Target, an anti-sigma factor antagonist from the Terrabacteria group (possibly one domain of it): MQFESKEIGEDLIEVSLTGRLDIQGAAEIDMPFTSVAATKRAGVLVDMSGVDFIASIGIRTLLSAAKALAGRGGKMVLHKPTDLVRSVLVTSGIDNMVPIIDDREAAVAALADSMS

Starting minibinder, 93 residues: DEDEDEDGSGSSDRRRRRRKLLKLVDKEFNSAYKALDKLLMIIFKLKKRRKETGSNDPKEKKLIRILEHIFAKLFFIVFDIPDDYMRILEKSQ

In silico complex, binder last:
Amino acid sequence: MQFESKEIGEDLIEVSLTGRLDIQGAAEIDMPFTSVAATKRAGVLVDMSGVDFIASIGIRTLLSAAKALAGRGGKMVLHKPTDLVRSVLVTSGIDNMVPIIDDREAAVAALADSMS
Amino acid sequence: DEDEDEDGSGSSDRRRRRRKLLKLVDKEFNSAYKALDKLLMIIFKLKKRRKETGSNDPKEKKLIRILEHIFAKLFFIVFDIPDDYMRILEKSQ
């Protein structure tokens, strides 16, 4: 599992995930994700187009990071999951807590609006 | 192997017991997530089969919906327990 982050605007961060969010993948990204989600108030766009599998513990990792962001007044949006990963996210109900937005401009706008 | 500080300060003993309990709880929750994955894989296989075959069997659709509902309930029970457990331990200090 690869984790990359970059600033894409004022207090806006893009996280790119590539690989499998299984037990090992979740463990590998837990610290970097915490560093992004819990150190400052930020809007975080999580690009999931490179994620080809997600286990329940991977859902836990995403939700824990989203809760940490919300606790600091930030927000997380999930962007472009594959069809199968999207089905898992919807099945878990996480989409009721963390928006899934496929249009990049809409996703960035949603994060920017929440930061105002 | 398992040993306690014999007669250490009460604060040191409480921290040691709390750490041991947290380790046991973490182990059980990892096992719970693995069990949830078995249910999720069943849901995945059923959804994938329906997509590949174009099936609209109402019994299969209902079964998938039931399994999804069960999965979502169980997932959040397991997910929420660590936070509640941490609050209980914080109150005991």

The site was a mostly helical surface. Target Ile59, Leu63, Val88 and Met97 supplied hydrophobic side chains, Ser56, Thr91 and Ser92 offered hydroxyls, and Arg60 and Lys67 carried positive charge. The binder's first helix met it with Tyr33, Lys34, Asp37, Leu40, Phe44 and Lys47, and its second with Glu68, Phe71, Phe75, Phe76, Phe79 and Asp83.

All structures and outcomes here were computed, and none was tested experimentally. Each step was made on the working design, the best so far, and compared with it.

The first step put histidine in place of binder Phe76, and it ranked worse. The phenyl ring had rested against target Leu63 and Met97, whereas the variant could not be docked reliably. A polar ring probably suited those greasy neighbours less well.

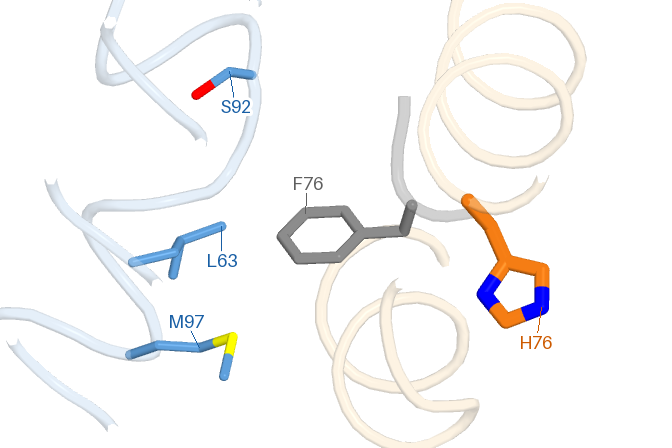
Histidine in place of Phe76 near target Leu63, Ser92 and Met97, with the old side chain gray, the new one orange and target residues blue. These views use one predicted model apiece and draw its polar contacts as dashes; a bond that most other predictions lack is treated as absent in the text.

Leucine in place of Lys51, on the binder's first helix, also reduced predicted binding. The lysine had no consistent partner on the target and the variant's placement was uncertain, so the contacts left this unexplained.

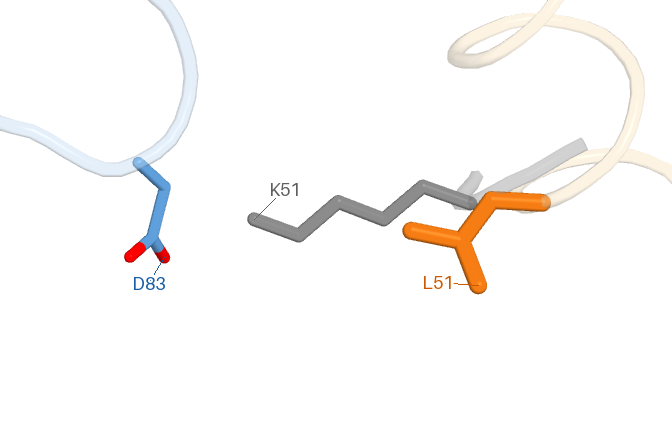
Leucine in place of Lys51 near target Asp83, with the variant overlaid on the earlier pose.

Aspartate in place of Glu2, together with serine in place of Ala72, ranked better. Binder position 2, in the terminal loop, made no lasting contact either way. On the second helix, Ala72 had only brushed target Thr91 and Ser92, while serine hydrogen-bonded to the Ser92 backbone. That bond was the likelier cause, although neither mutation was tried alone. Both entered the working design.

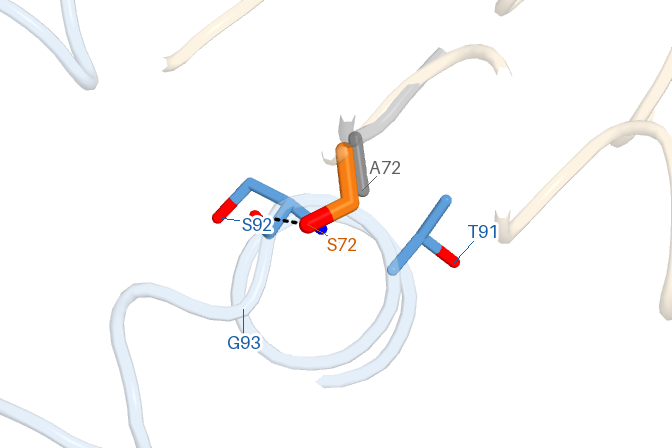
Serine in place of Ala72 beside target Thr91, Ser92 and Gly93.

With asparagine in place of Leu36 and glutamate in place of Ser72, the predicted effect was strongly negative. Leu36, on the first helix, had grazed target Ser56, and Ser72 had supplied the new backbone bond. No dependable complex emerged. A carboxylate cannot donate a hydrogen bond as a hydroxyl can, but either mutation could have been responsible.

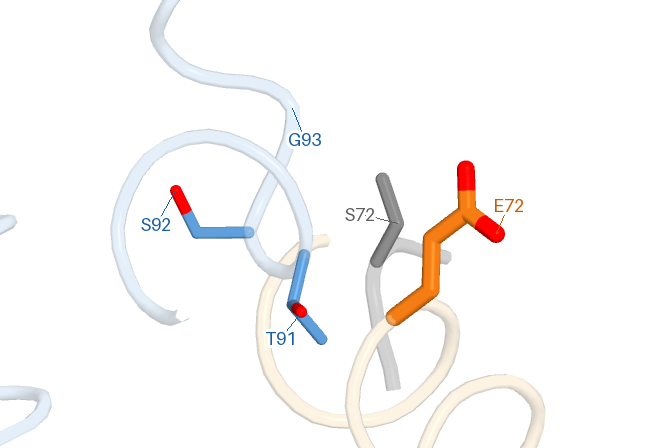
Glutamate in place of Ser72 beside target Thr91, Ser92 and Gly93.

Leucine in place of Ser72 and arginine in place of Asp83 gave a much poorer predicted binder. Its binding mode was unresolved. Leucine had no hydroxyl for the target's Ser92 backbone, and arginine put positive charge where binder Asp83 had formed a salt bridge with target Lys67. Either could have hurt.

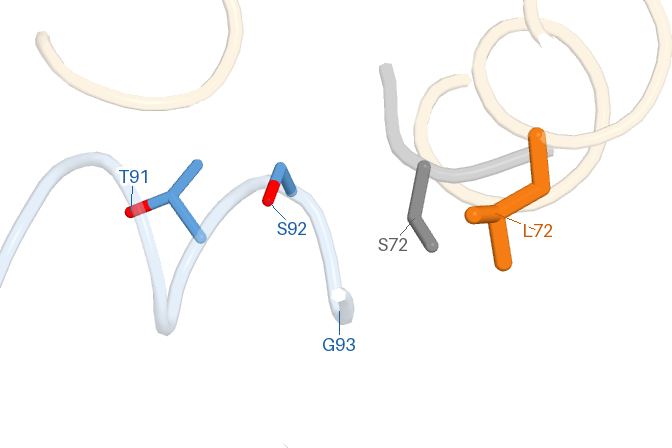
Leucine in place of Ser72, shown with target Thr91, Ser92 and Gly93.

Next came glutamine in place of Leu36 and histidine in place of Phe44, which ranked far worse. Phe44 had covered target Leu84, Ser87 and Val88, while Leu36 lay at the fringe by Ser56. The variant found no convincing position. Both mutations made the first helix more polar, and their effects could not be separated.

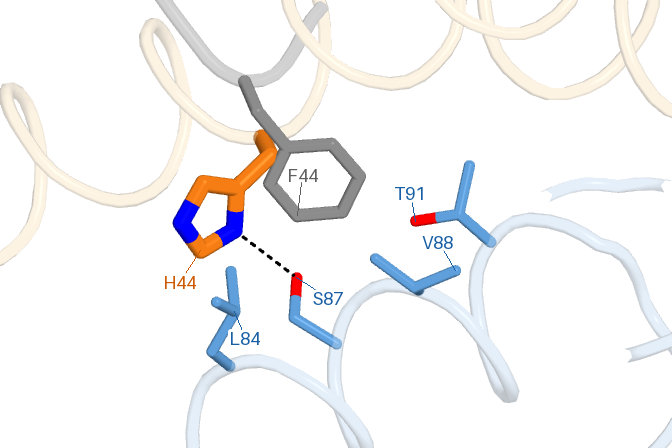
Histidine in place of Phe44 among target Leu84, Ser87, Val88 and Thr91.

Phenylalanine in place of Ile43 sharply reduced predicted binding. This first-helix isoleucine had made only glancing contact with target Thr91, and the variant yielded no trustworthy complex. The larger ring may have crowded the interface or the binder's own helices.

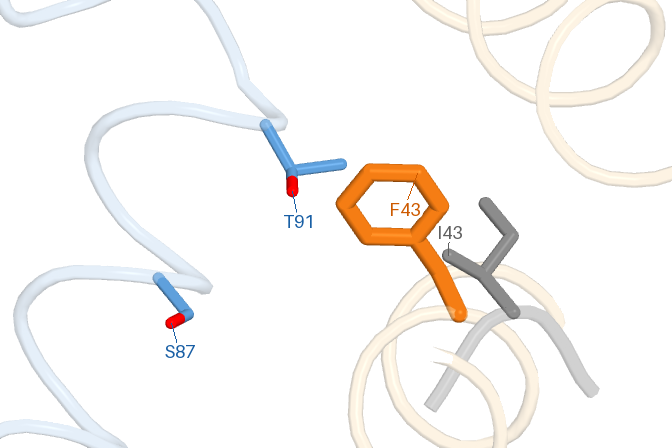
Phenylalanine in place of Ile43 near target Ser87 and Thr91, superimposed on the earlier pose.

Lysine in place of Asp37, combined with glutamate in place of Lys47, ranked far worse. Asp37 had sat against target Ala55 and Ser56, hydrogen-bonding to the serine's backbone and side chain, while Lys47 by then only skimmed Thr91. With both charges reversed, docking was uncertain. Losing the aspartate's acceptor oxygens seemed the greater cost, though this was not isolated.

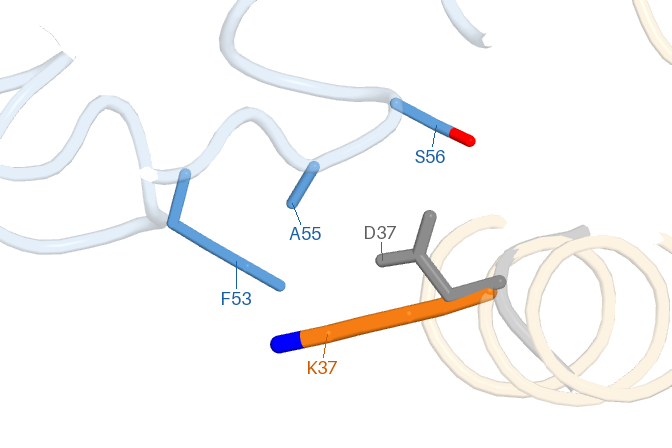
Lysine in place of Asp37 near target Phe53, Ala55 and Ser56, overlaid on the earlier pose.

Aspartate in place of Pro82 greatly improved predicted binding. The proline, in the second helix, had no regular target partner. Aspartate formed a salt bridge with target Arg60, and binder Phe75 gained contact with Ser56. The charge pairing probably helped, and removing a proline may also have steadied the helix. This mutation joined the working design.

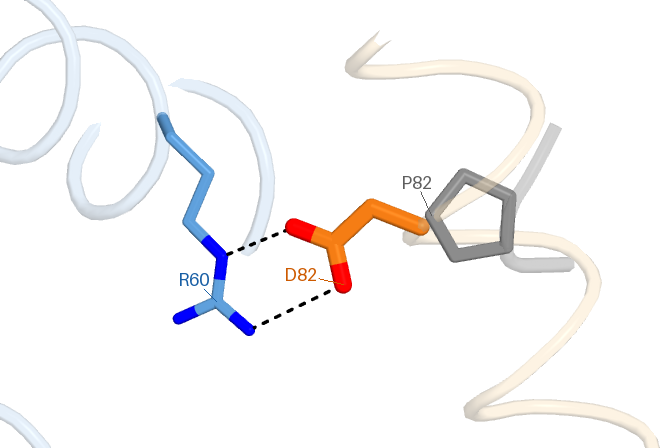
Aspartate in place of Pro82 beside target Arg60.

Asparagine in place of Asp1 left predicted binding essentially unchanged. Neither residue engaged the target from the tip of the binder's terminal loop, so the charge there seemed unimportant. The mutation was not kept.

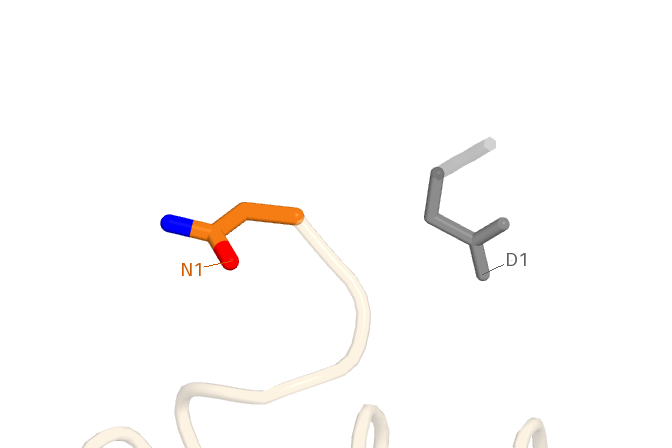
Asparagine in place of Asp1, with the old binder laid onto the new pose and no target residue close enough to draw.

Valine in place of Leu40 and glutamate in place of Phe75 made a far poorer predicted binder. Valine kept the leucine's contact with target Val88 and added Thr91. Phe75 had lain across Ser56, Ile59 and Arg60, but glutamate touched only Ser92.

The surrounding interface shifted too. Binder Leu36 settled against target Ser56, and Met41 and Phe44 against Leu84, while Asp37 lost its packing with Ser56, Phe44 with Val88, and Glu68 with Thr91. Putting a charge beside the hydrophobic Ile59 was a plausible cause, but the shorter valine may have contributed.

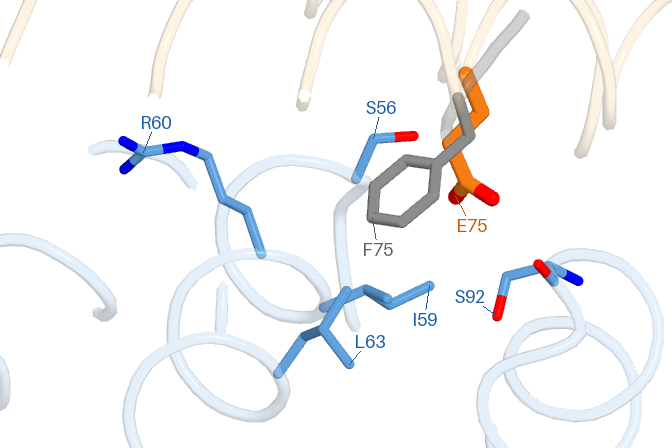
Glutamate in place of Phe75 among target Ser56, Ile59, Arg60, Leu63 and Ser92.

Tyrosine in place of Leu36 ranked far worse. Both side chains only grazed target Ser56, so the contacts offered no explanation. Every variant that replaced this leucine had fared badly, perhaps because it supported the binder's own fold, though only tyrosine was tested alone.

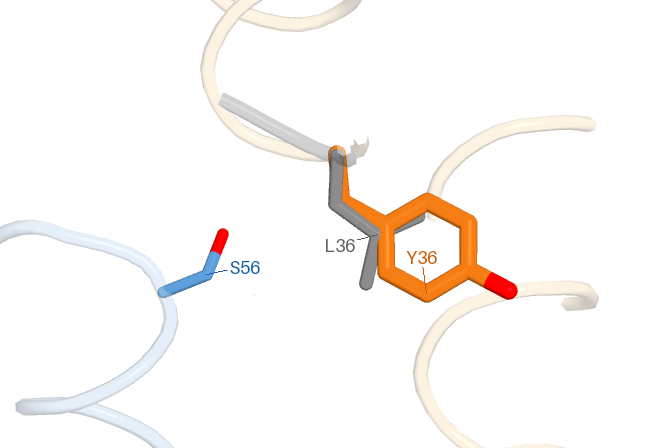
Tyrosine in place of Leu36 next to target Ser56.

Asparagine in place of Asp1, now paired with serine in place of Lys34, ranked about the same. Position 1 again stayed clear of the target. Lys34 had leaned on target Ile23, which the short serine scarcely reached, so that contact appeared dispensable. The working design stayed as it was.

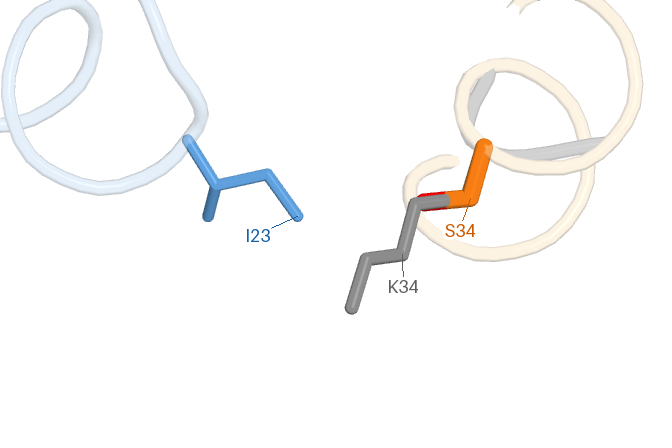
Serine in place of Lys34 near target Ile23.

The predicted effect of isoleucine in place of Glu68 was negative. Both residues packed against target Thr91 from the second helix, leaving no clear difference in contacts. Glutamate had hydrogen-bonded to that threonine in the starting model, so a polar side chain may have suited the spot better.

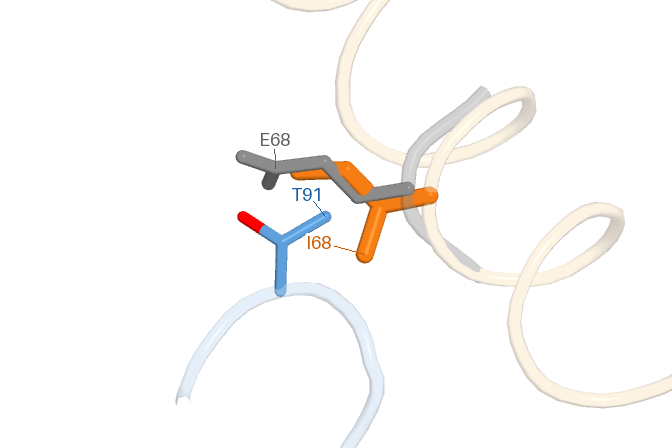
Isoleucine in place of Glu68 against target Thr91.

Glutamine in place of Ser72 made little difference to predicted binding. It traded the bond to the target's Ser92 backbone for one to the Thr91 backbone, and lay against Ser92 and Gly93. Binder Phe44 gained packing with Thr91 and Lys47 a hydrogen bond to it, while Phe71 lost its contact there. Position 72 apparently had room for a longer neutral side chain that could still bond to the backbone. Serine was retained.

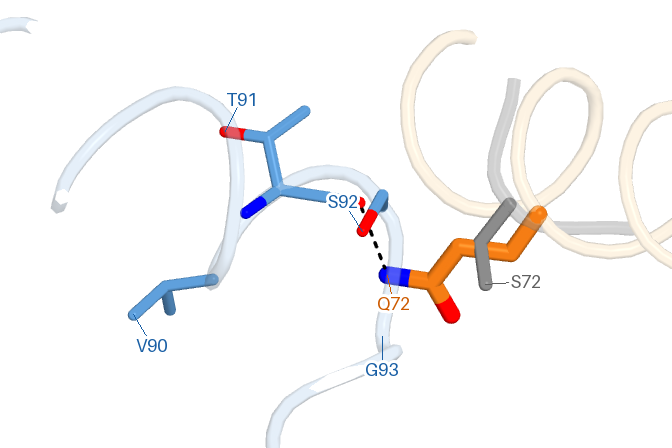
Glutamine in place of Ser72 alongside target Val90, Thr91, Ser92 and Gly93.

Tryptophan in place of Phe75 ranked worse. It kept the contacts with target Ser56, Ile59 and Arg60, reached Leu63 and hydrogen-bonded to the Ser56 backbone, while binder Leu40 picked up Thr91. These additions did not account for the decline, though the bulkier ring may have strained the fit.

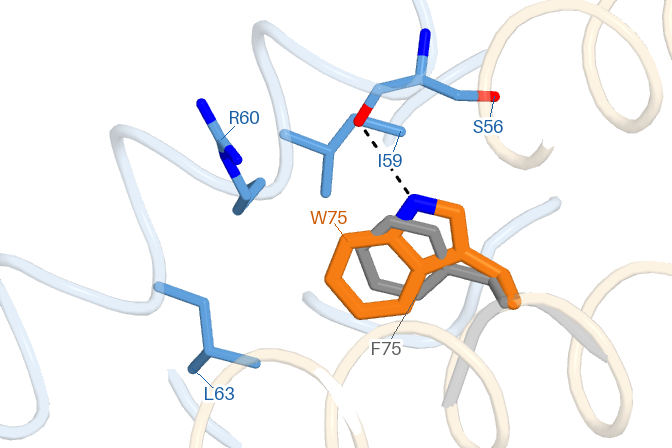
Tryptophan in place of Phe75 with target Ser56, Ile59, Arg60 and Leu63.

With leucine in place of Phe75, predicted binding was about unchanged. Leucine gave up target Ser56 and Arg60, kept Ile59 and added Ser92. This suggested that a moderately sized hydrophobic group against Ile59 mattered more than an aromatic ring. Phenylalanine stayed in the working design.

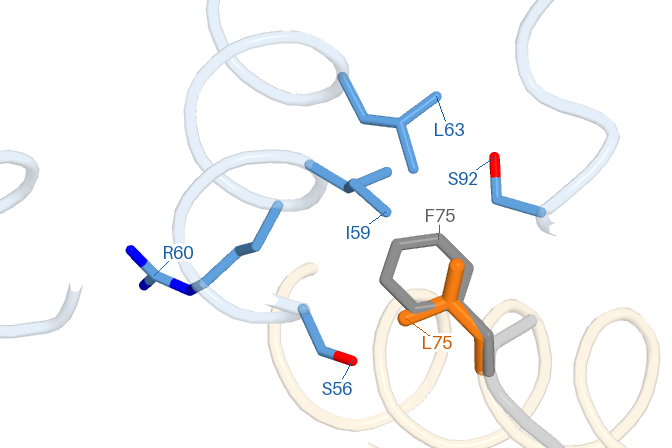
Leucine in place of Phe75, drawn with target Ser56, Ile59, Arg60, Leu63 and Ser92.

Glutamate in place of Asp37 and threonine in place of Phe79 reduced predicted binding by a wide margin. Glutamate still touched target Ala55 but lost the hydrogen bonds to Ser56, suggesting that the right charge could not make up for the extra length. Threonine kept Arg60 and Leu63 but missed Ser64 and Lys67, which the phenyl ring had covered. Either loss could have driven the result.

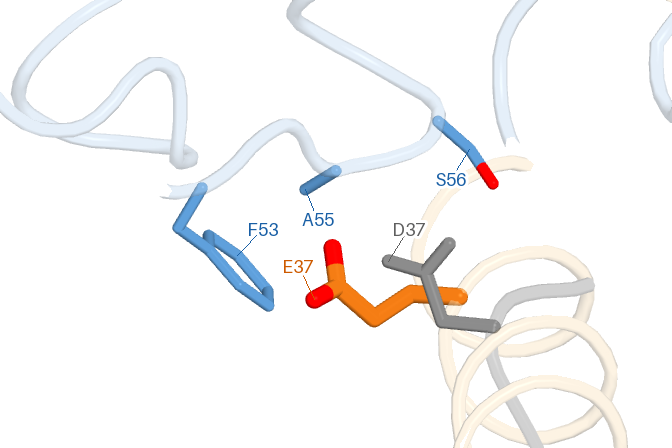
Glutamate in place of Asp37 near target Phe53, Ala55 and Ser56.

The best design overall carried aspartate in place of Glu2, serine in place of Ala72 and aspartate in place of Pro82. It ranked far better than the start, with a confidently predicted interface.

Final sequence: DDDEDEDGSGSSDRRRRRRKLLKLVDKEFNSAYKALDKLLMIIFKLKKRRKETGSNDPKEKKLIRILEHIFSKLFFIVFDIDDDYMRILEKSQ

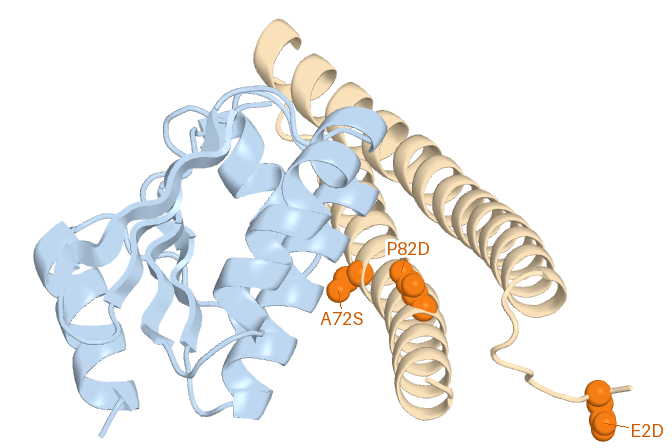
The final complex, with the target pale blue, the binder pale orange and side chains that differ from the start as orange spheres.

For this target, the predictions favored a hydrophobic contact face with well-placed polar partners. Binder Leu40 and Phe44 covered target Val88, Phe71 met Thr91 and Ser92, and Tyr33 lay over Ser56, Ile57 and Arg60, although Phe71 and Tyr33 were never varied. Phenylalanine or leucine suited position 75 against Ile59, and Phe76 and Phe79 covered the region around Leu63.

The clearest gain came from aspartate at binder position 82, facing target Arg60, next to the existing Asp83 bridge to Lys67. The predictions also favored serine or glutamine at 72 for the backbone around Thr91 and Ser92, and glutamate over isoleucine at 68. Keeping Asp37 at Ser56 looked advisable, though it and Asp83 were only changed alongside other mutations.

The predictions argued against polar replacements in the hydrophobic face, larger rings at binder positions 36, 43 and 75, and leucine at 51. Position 1 and the side chain at 34 looked forgiving, but Leu36 and Ile43 showed that slight contact with the target did not make a residue safe to change.